# Antibody edits at the surface of a Rieske domain protein

The target, a Rieske domain-containing protein from Planctomycetaceae: MRFVPLVAVTDFPPGSAGEYVVEGRIIALFHREEGLFAVEGMCLHAGGPIARGAVQGCLVTCPWHGWQYDLRSGEHALNPRLKLQSFRTHVIDGMICVEWPEADG

The starting antibody Fv: VH: EVQLVESGGGLVQPGGSLRLSCAASGFTIIFRFIHWVRQAPGKGLEWVASIYPAYGKTYYADSVKGRFTISADTSKNTAYLQMNSLRAEDTAVYYCARFISSSENTVNLAFAYWGQGTLVTVSS VL: DIQMTQSPSSLSASVGDRVTITCRASQSVYNYLAWYQQKPGKAPKLLIYSASTLQSGVPSRFSGSRSGTDFTLTISSLQPEDFATYYCQQLVREPLTFGQGTKVEIK

The predicted pose of the binder on its target:
């Protein structure tokens, strides 16, 4: 496992959400009172931008067709078999990083 | 163990320049913020600048913008503070510092590691 | 910029006293607040981070608390080694501002 730096935590205060590209994938990052959450940035329905969705607690609503996901698990609110991939986050010396598999073996 | 050692302080005239060094050991600086904090004699602490070496991301206090440049040489595991156009109010002990170690999913920030400081005196 | 207003600027106390130092932020800094102790001629030493979490190796007589934008450092029973200057610092965003300091002196 390696840690891919995304953004300084001091540039991403509580209430922040943003998109980051890691090896061709879009990551939606959220800074909530409950913690930092990283999920796949494209909505499962039609690819809408999860990072631009309205957030209430840990639920994010995709702005295109209103699908809701729990940021903690990535699960769709009404159908838990539908799930955005979740990514582990770390704060390493003030930098928000995402855990990422090694590029090759 | 983590250590930070500042050097390069001294006496300089107003308008002069000085370069401070912060030599780090016990960790590699490339993926770590390094900060400079100063303290004028008998006064409080003032954050001055920060760098994240891997991205060259830098931050400055308004009091030093345009005059000071923070940089890093990862091959020497050393951060630098280039101070130009020095003024009497820049007279201070300059510390380098590092954030507290990592945490998972939570934000814990503080300057957990400090050097012993280097004195800069700007005197006409 | 976020201003950190610390009070009192100095206090005199005796060994065994309960000491309270306050720090007020000009806007919300959440729990991103640290407390430091500094003795003359020495670098600052981290005491508390995240408003209330005690740094490893710091005596349990030190504690921190938050009420909104008001933060408190408490020393429950002052010891001879606690005579020092104390600073708060916000770490929510740059500039990473400190309070002005509180000097704790022997009475």
């Amino acid at each position: 496992m390696r840690f891919v730096p995304l953004v300084a935590v001091t540039d991403f205060p509580p209430g922040s959400a943003g998109e980051y590209v890691v090896e061709g994938r879009i990551i939606a990052l959220f800074h909530r009172e409950e913690g930092l959450f990283a999920v796949e940035g494209m909505c499962l329905h039609a690819g809408g931008p999860i990072a631009r969705g309205a957030v209430q607690g840990c639920l994010v609503t995709c702005p295109w067709h209103g699908w809701q996901y729990d940021l903690r698990s990535g699960e769709h609110a009404l159908n838990p078999r539908l799930k955005l991939q979740s990514f582990r986050t770390h704060v390493i010396d003030g930098m928000i990083c995402v855990e990422w598999p090694e590029a090759d073996g | 163990e983590v250590q930070l050692v500042e050097s390069g302080g001294g006496l300089v005239q107003p308008g002069g320049s000085l370069r401070l060094s912060c030599a780090a050991s016990g960790f590699t600086i490339i993926f770590r913020f390094i900060h400079w904090v100063r303290q004028a004699p008998g006064k409080g602490l003032e954050w001055v600048a920060s760098i994240y070496p891997a991205y060259g991301k830098t931050y400055y206090a308004d009091s030093v913008k345009g005059r000071f440049t923070i940089s890093a040489d990862t091959s020497k595991n050393t951060a630098y503070l280039q101070m130009n156009s020095l003024r009497a109010e820049d007279t201070a002990v300059y510390y380098c510092a590092r954030f507290i170690s990592s945490s998972e999913n939570t934000v814990n920030l503080a300057f957990a590691y400090w050097g012993q400081g280097t004195l800069v005196t700007v005197s006409s | 910029d976020i201003q950190m207003t610390q009070s009192p600027s100095s206090l005199s106390a005796s060994v065994g006293d309960r000491v309270t130092i306050t720090c007020r932020a000009s806007q919300s800094v959440y729990n991103y607040l640290a407390w430091y102790q500094q003795k003359p001629g020495k670098a600052p030493k981290l005491l508390i981070y995240s408003a209330s979490t005690l740094q490893s190796g710091v005596p349990s007589r030190f504690s921190g608390s938050r009420s909104g934008t008001d933060f408190t450092l408490t020393i429950s029973s002052l010891q001879p080694e606690d005579f020092a200057t104390y600073y708060c610092q916000q770490l929510v965003r740059e500039p990473l501002t400190f309070g002005q300091g509180t000097k704790v002196e022997i009475k």

The site included target strand residues Pro5, Ala8, His31, Leu36, Thr89 to Ile92 and Met95, a helical turn from Val9 to Asp11, and loop residues Pro14, Asp93 and Gly94. Antibody residues are labelled HC (heavy chain) or LC (light chain) and numbered sequentially along each chain; unlabelled residues belong to the target.

All structures and effects came from prediction, and none was measured. Each round edited the current lead, initially the starting Fv, and was compared with it.

## Round 1: LC L96M

LC Leu96, in CDR-L3, grazed Thr10. The sequence containing L96M was predicted to bind more loosely and was set aside. It could not be placed reliably on the target, so no contacts explained the loss.

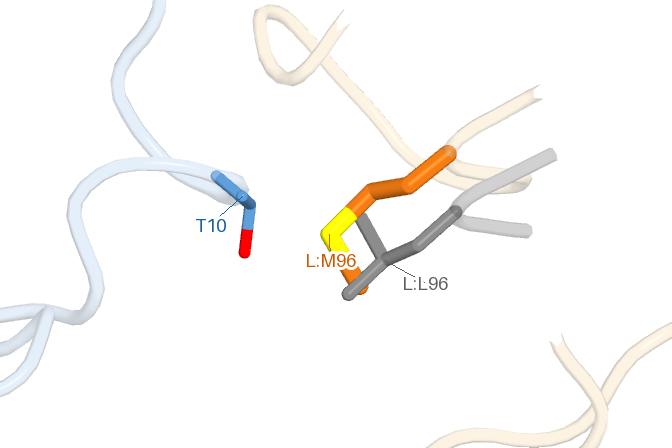
LC L96M beside Thr10, with the old side chain gray, the new one orange and target residues blue. Each close-up shows one of several predicted models, with close polar atoms joined by dashes; the text goes by what most predictions agree on, which may be fewer bonds.

## Round 2: HC F33P + LC Y32F

HC Phe33, in CDR-H1, lay against Ala8, Gly94 and Met95. LC Tyr32, in CDR-L1, touched Pro14 and hydrogen-bonded to His31. The pair rendered the binder less potent in prediction, with no dependable pose. Proline constrains the backbone and phenylalanine lacks a hydroxyl, but neither edit could be blamed alone.

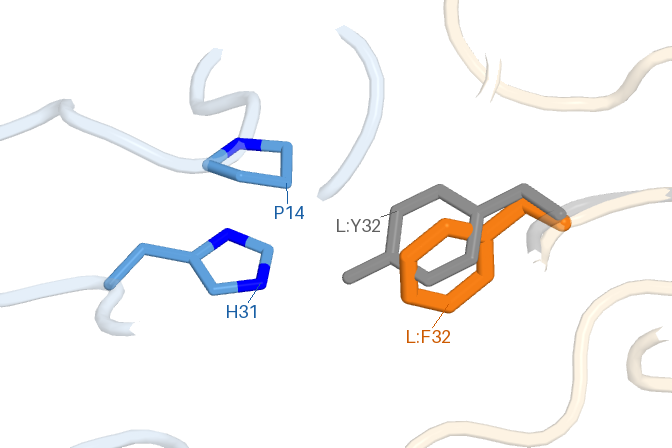
LC Y32F near Pro14 and His31, with the variant laid onto the earlier design's pose.

## Round 3: HC Y52V + LC L91Q

HC Tyr52, in CDR-H2, rested on Met95, while LC Leu91, in CDR-L3, brushed Thr10. The predicted consequence was weakened binding. The complex was uncertain, although a short valine might have struggled to reach Met95.

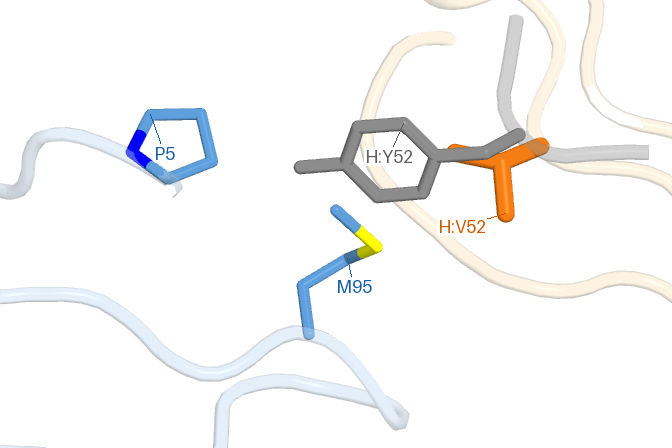
HC Y52V with Pro5 and Met95.

## Round 4: LC Y30R

The ring of LC Tyr30, in CDR-L1, lay against Pro14. The sequence containing Y30R was expected to bind more loosely. No trustworthy pose emerged; a flexible, charged chain may have been a poor substitute for a flat ring against proline.

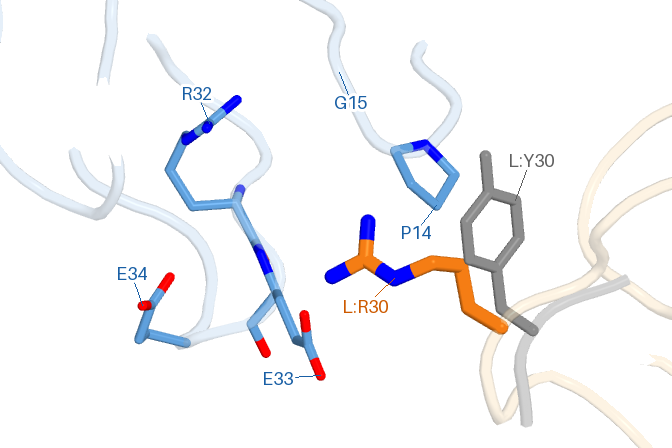
LC Y30R with Pro14, Gly15, Arg32, Glu33 and Glu34.

## Round 5: HC Y52W

This edit enlarged the HC Tyr52 ring that met Met95. Y52W rendered the binder less potent in the model and left its placement unresolved. Aromatic character was apparently insufficient, and tyrosine's size or hydroxyl may have mattered.

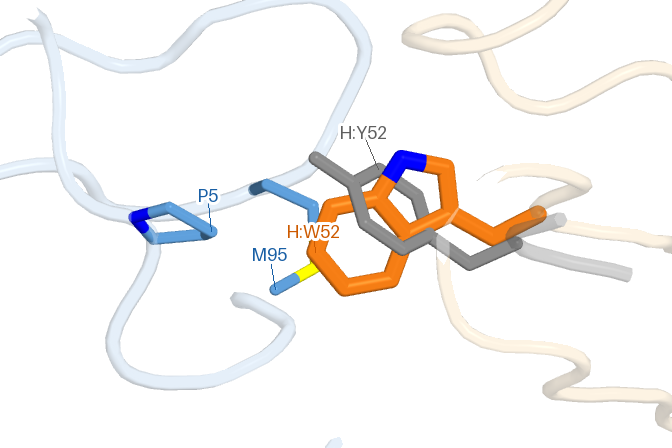
HC Y52W with Pro5 and Met95.

## Round 6: HC R32F

HC Arg32, in CDR-H1, lay against Asp93 and formed a salt bridge with it. The computed consequence of R32F was weakened binding. Without a reliable pose the cause stayed open, though a bulky ring could hardly have replaced arginine's polar support of the carboxylate.

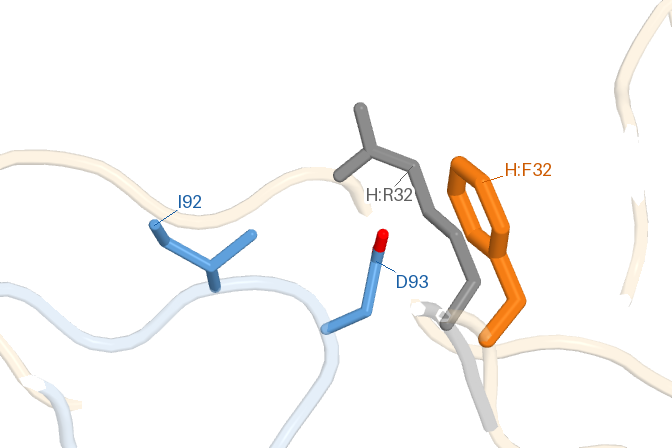
HC R32F with Ile92 and Asp93.

## Round 7: HC F31H + HC S103V

HC Phe31, in CDR-H1, skimmed Ile92 and Asp93. HC Ser103, in CDR-H3, paired backbone to backbone with Val91. The sequence containing both edits was predicted to bind more loosely. Its pose was too uncertain to explain why, and the starting Fv remained the current lead.

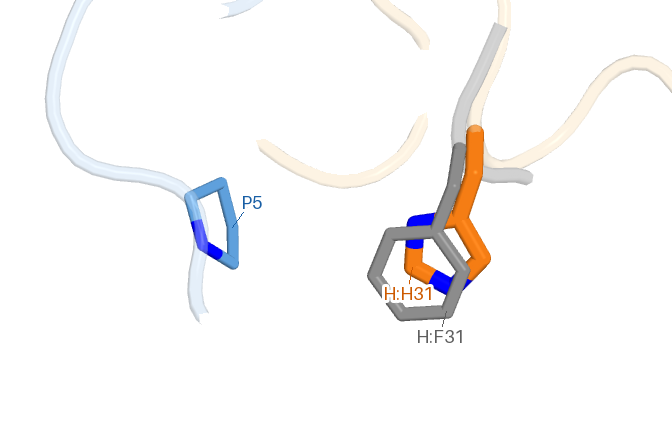
HC F31H with Pro5.

## Round 8: LC E94N

LC Glu94, in CDR-L3, hydrogen-bonded to Thr10 but held its negative charge near Asp11. E94N rendered the binder more potent in prediction and was carried forward.

LC Asn94 only brushed Thr10. Elsewhere, HC Phe99 and HC Ser101 gained backbone hydrogen bonds to Asp93, and LC Tyr30 reached Glu33. Relieving charge repulsion with a compact side chain probably outweighed the lost hydrogen bond.

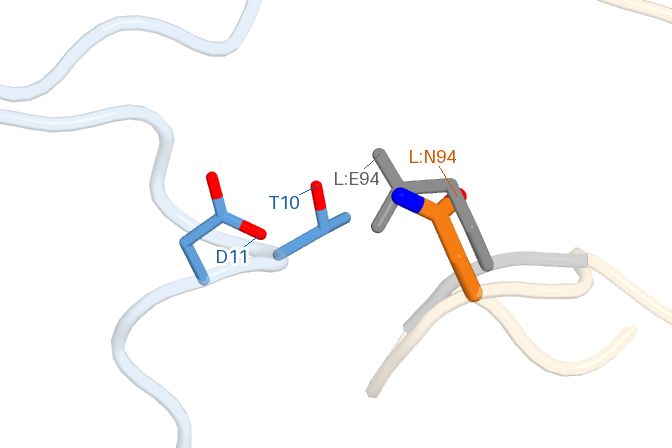
LC E94N with Thr10 and Asp11.

## Round 9: HC F99L + LC Y30I

HC Phe99, in CDR-H3, covered Asp93 and Gly94 and hydrogen-bonded to Asp93 through its backbone. LC Tyr30 touched Pro14 and Glu33. The modelled consequence was weakened binding, and the pair was dropped.

LC Ile30 kept both neighbours, but HC Leu99 lost Gly94 and the hydrogen bond. HC Ser101 lost its backbone bond to Asp93, and pairing with Val91 moved from HC Ser103 to HC Ser102. This shift in CDR-H3 may have cost more than a new salt bridge between LC Arg66 and Glu33 returned.

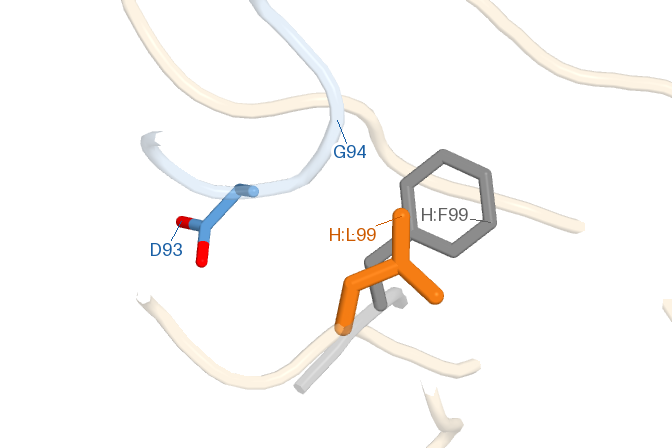
HC F99L with Asp93 and Gly94.

## Round 10: LC Y32W

LC Tyr32 touched Pro14 and His31, hydrogen-bonding to the latter. The sequence containing Y32W was predicted to bind more loosely and was not kept.

LC Trp32 added contact with Val9 but lost the hydrogen bond. Backbone bonds also disappeared between HC Phe99 and Asp93, HC Ser101 and Asp93, and HC Asn105 and Leu36. The larger ring may have displaced CDR-H3.

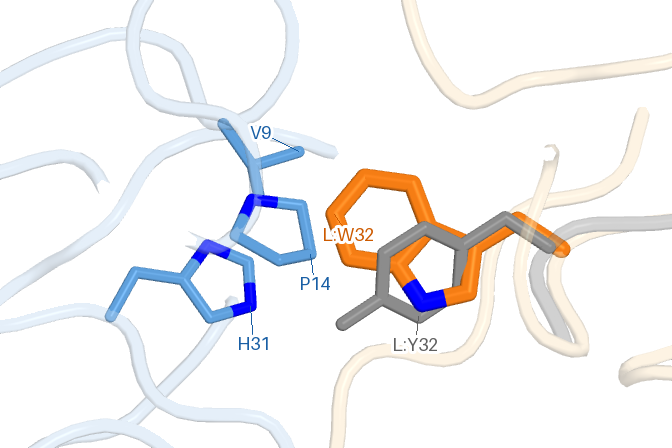
LC Y32W with Val9, Pro14 and His31.

## Round 11: HC Y59H + HC F99N + LC V92W

HC Tyr59, in CDR-H2, hydrogen-bonded to Asp11, and HC Phe99 covered Asp93 and Gly94. LC Val92, in CDR-L3, lightly touched Val9, Thr10, Pro13 and Pro14. These edits rendered the binder far less potent in the model, with no credible pose. Changing two established contacts while adding bulk may have been too much at once.

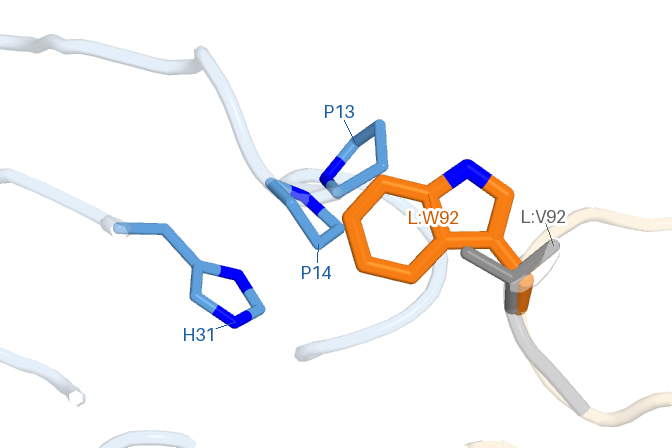
LC V92W near Pro13, Pro14 and His31, with the variant laid onto the earlier design's pose.

## Round 12: HC S101A + HC L109M + LC L91E

In CDR-H3, HC Ser101 paired with the Asp93 backbone and HC Leu109 met Val9. LC Leu91 grazed Thr10. The predicted consequence was weakened binding, so the current lead stood.

HC Ala101 kept the backbone bond, and HC Met109 reached both Val9 and Thr10, but LC Glu91 found no steady partner. Despite some gains elsewhere, HC Phe99 lost its hold on Asp93 and HC Phe33 left Met95. Those losses, or the unpartnered charge, could have been responsible.

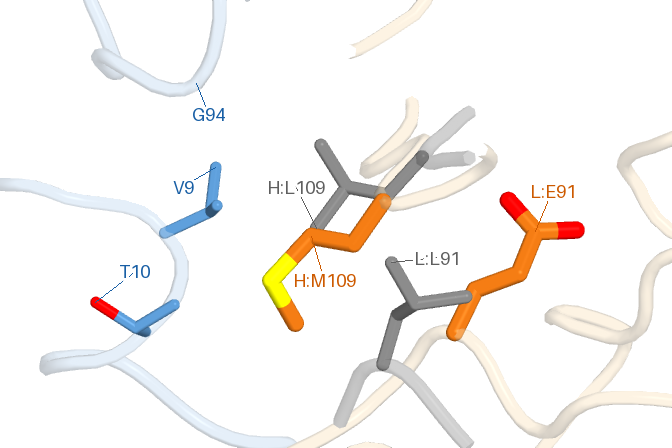
HC L109M and LC L91E with Val9, Thr10 and Gly94.

## Round 13: HC Y52R + HC Y55F + HC F99L

In CDR-H2, HC Tyr52 met Met95 and HC Tyr55 met Pro5; HC Phe99 covered Asp93 and Gly94. The sequence containing all three edits was expected to bind far more loosely and could not be positioned with confidence. The result echoed earlier losses involving HC positions 52 and 99 without isolating either.

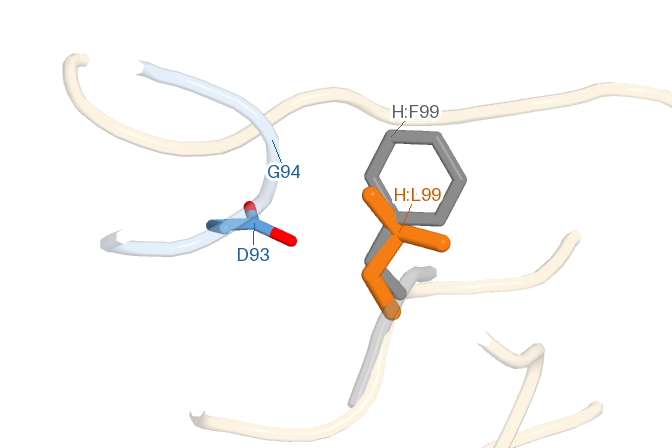
HC F99L with Asp93 and Gly94.

## Round 14: HC F33N + HC Y55L

HC Phe33 lay against Ala8, Gly94 and Met95, and HC Tyr55 against Pro5. The pair rendered the binder far more potent in prediction, and the variant became the current lead.

HC Asn33 hydrogen-bonded to the side chain and backbone of Asp93 while still touching Met95. HC Leu55 spread across Pro5, Val7, Ala8 and Met95. HC Phe31 settled against Ile92, Asp93 and Met95, although HC Arg32 and HC Phe99 gave up some interaction with Asp93. The edits seemed complementary, an amide serving the aspartate and leucine covering the nonpolar patch, but their shares could not be separated.

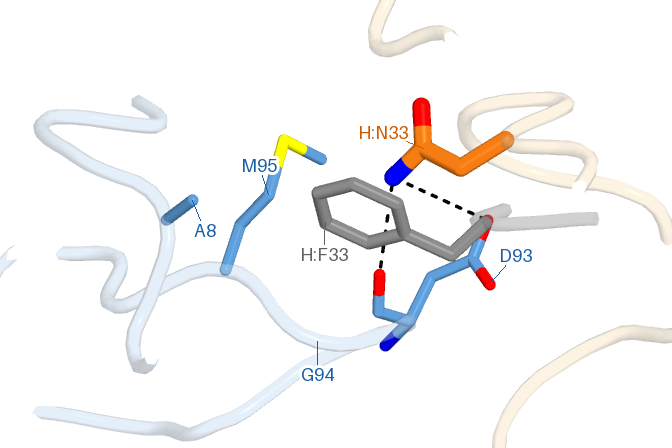
HC F33N with Ala8, Asp93, Gly94 and Met95.

## Round 15: LC Y30H

LC Tyr30 now rested on Pro14 alone. The computed consequence of Y30H was essentially preserved binding, and the edit was not adopted.

LC His30 kept Pro14 and hydrogen-bonded to Glu33. In CDR-H3, HC Glu104 gained a salt bridge to Arg88 and HC Asn105 a backbone bond to Thr89. A flat ring seemed sufficient here, while the added bonds brought no clear benefit.

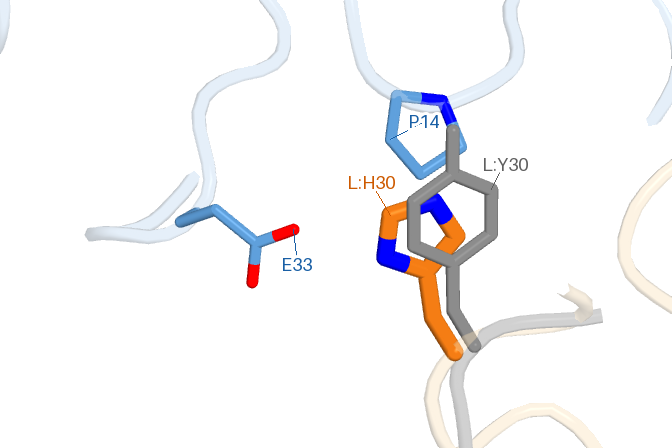
LC Y30H with Pro14 and Glu33.

## Round 16: LC N94Y

LC Asn94 made only glancing contact with Thr10. The sequence containing N94Y was predicted to bind far more loosely and was discarded.

LC Tyr94 pressed against Thr10, and the same bonds to Arg88 and Thr89 appeared as in round 15. These contacts did not explain the loss. Neutrality alone was evidently not enough, and the position may have needed a small side chain too.

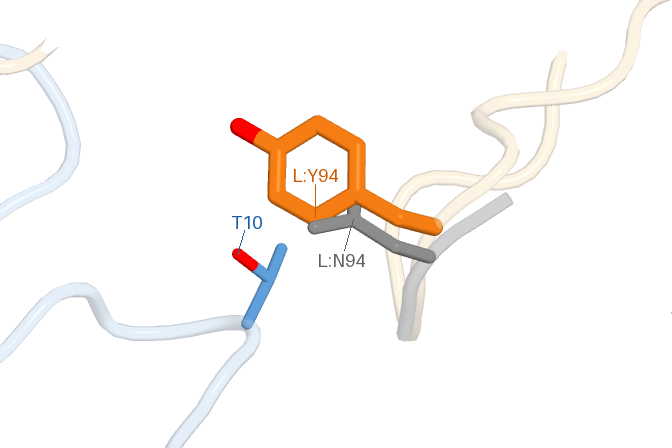
LC N94Y with Thr10.

## Round 17: HC R32L + HC S102Y + LC Y32M

HC Arg32 by now held Asp93 through a backbone hydrogen bond, without its original salt bridge. HC Ser102, in CDR-H3, skimmed Val91 and Ile92. LC Tyr32 touched Pro14 and hydrogen-bonded to His31. The edits rendered the binder more potent in the model, and all three were kept.

HC Tyr102 lay against His90 and Ile92 and hydrogen-bonded to His90. HC Leu32 only grazed Asp93, LC Met32 retained just Pro14, and the bonds to Arg88 and Thr89 formed again. The new tyrosine was a plausible source of the gain, though it was never tested alone. Arginine may have become dispensable, unlike in round 6, because HC Asn33 now served Asp93.

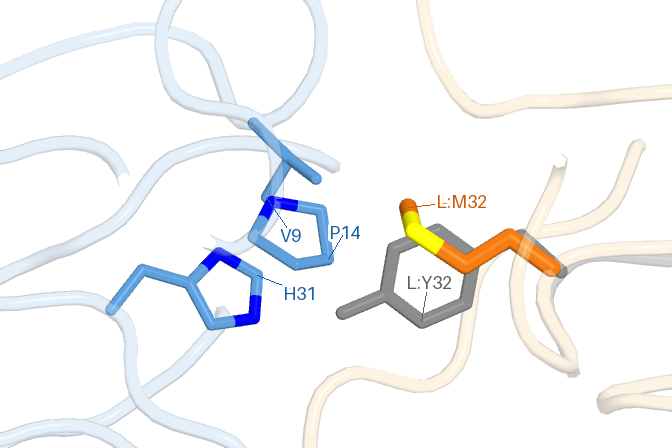
LC Y32M with Val9, Pro14 and His31.

## The final design

The best design came from round 17 and carried HC R32L + F33N + Y55L + S102Y and LC Y32M + E94N. It was predicted to bind far more tightly than the starting Fv, with a confidently modelled interface.

Its sequence: VH: EVQLVESGGGLVQPGGSLRLSCAASGFTIIFLNIHWVRQAPGKGLEWVASIYPALGKTYYADSVKGRFTISADTSKNTAYLQMNSLRAEDTAVYYCARFISYSENTVNLAFAYWGQGTLVTVSS VL: DIQMTQSPSSLSASVGDRVTITCRASQSVYNMLAWYQQKPGKAPKLLIYSASTLQSGVPSRFSGSRSGTDFTLTISSLQPEDFATYYCQQLVRNPLTFGQGTKVEIK

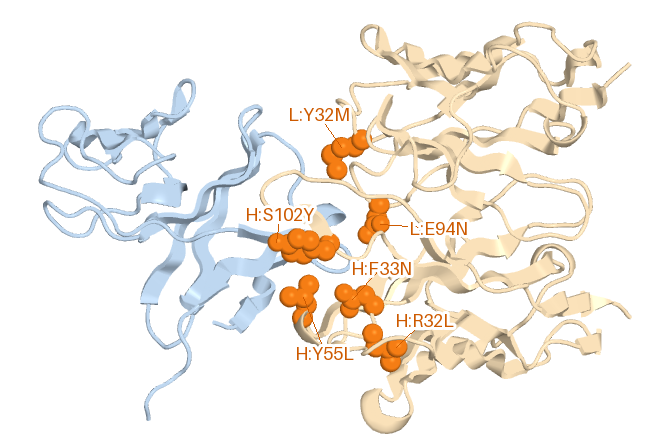
The final complex, with the target pale blue, the binder pale orange and side chains that differ from the start as orange spheres.

## What this target wants from a binder

The predictions favored surrounding Asp93 with polar partners: an amide at HC 33, arginine at HC 98 for a salt bridge, and the backbone of HC 101, with HC Phe99 covering Asp93 and Gly94. The adjacent nonpolar patch of Pro5, Val7, Ala8 and Met95 suited leucine at HC 55, flanked by HC Phe31 and HC Tyr52.

They also favored CDR-H3 running along the target strand, with HC Ser103 and HC Asn105 pairing with the backbones of Val91 and Thr89, and a tyrosine at HC 102 against His90 and Ile92. Nonpolar HC Val107 and HC Leu109 covered Val9, and HC Tyr59 hydrogen-bonded to Asp11. On the light chain, the preference was for a compact, neutral residue at LC 94 and tyrosine or histidine at LC 30, with methionine accepted at LC 32.

The predictions argued against an acidic or bulky residue at LC 94, arginine at LC 30 and tryptophan at LC 32. Every variant replacing HC Tyr52 or HC Phe99 also fared worse, although only Y52W was tested alone. Added contacts did not by themselves ensure tighter predicted binding.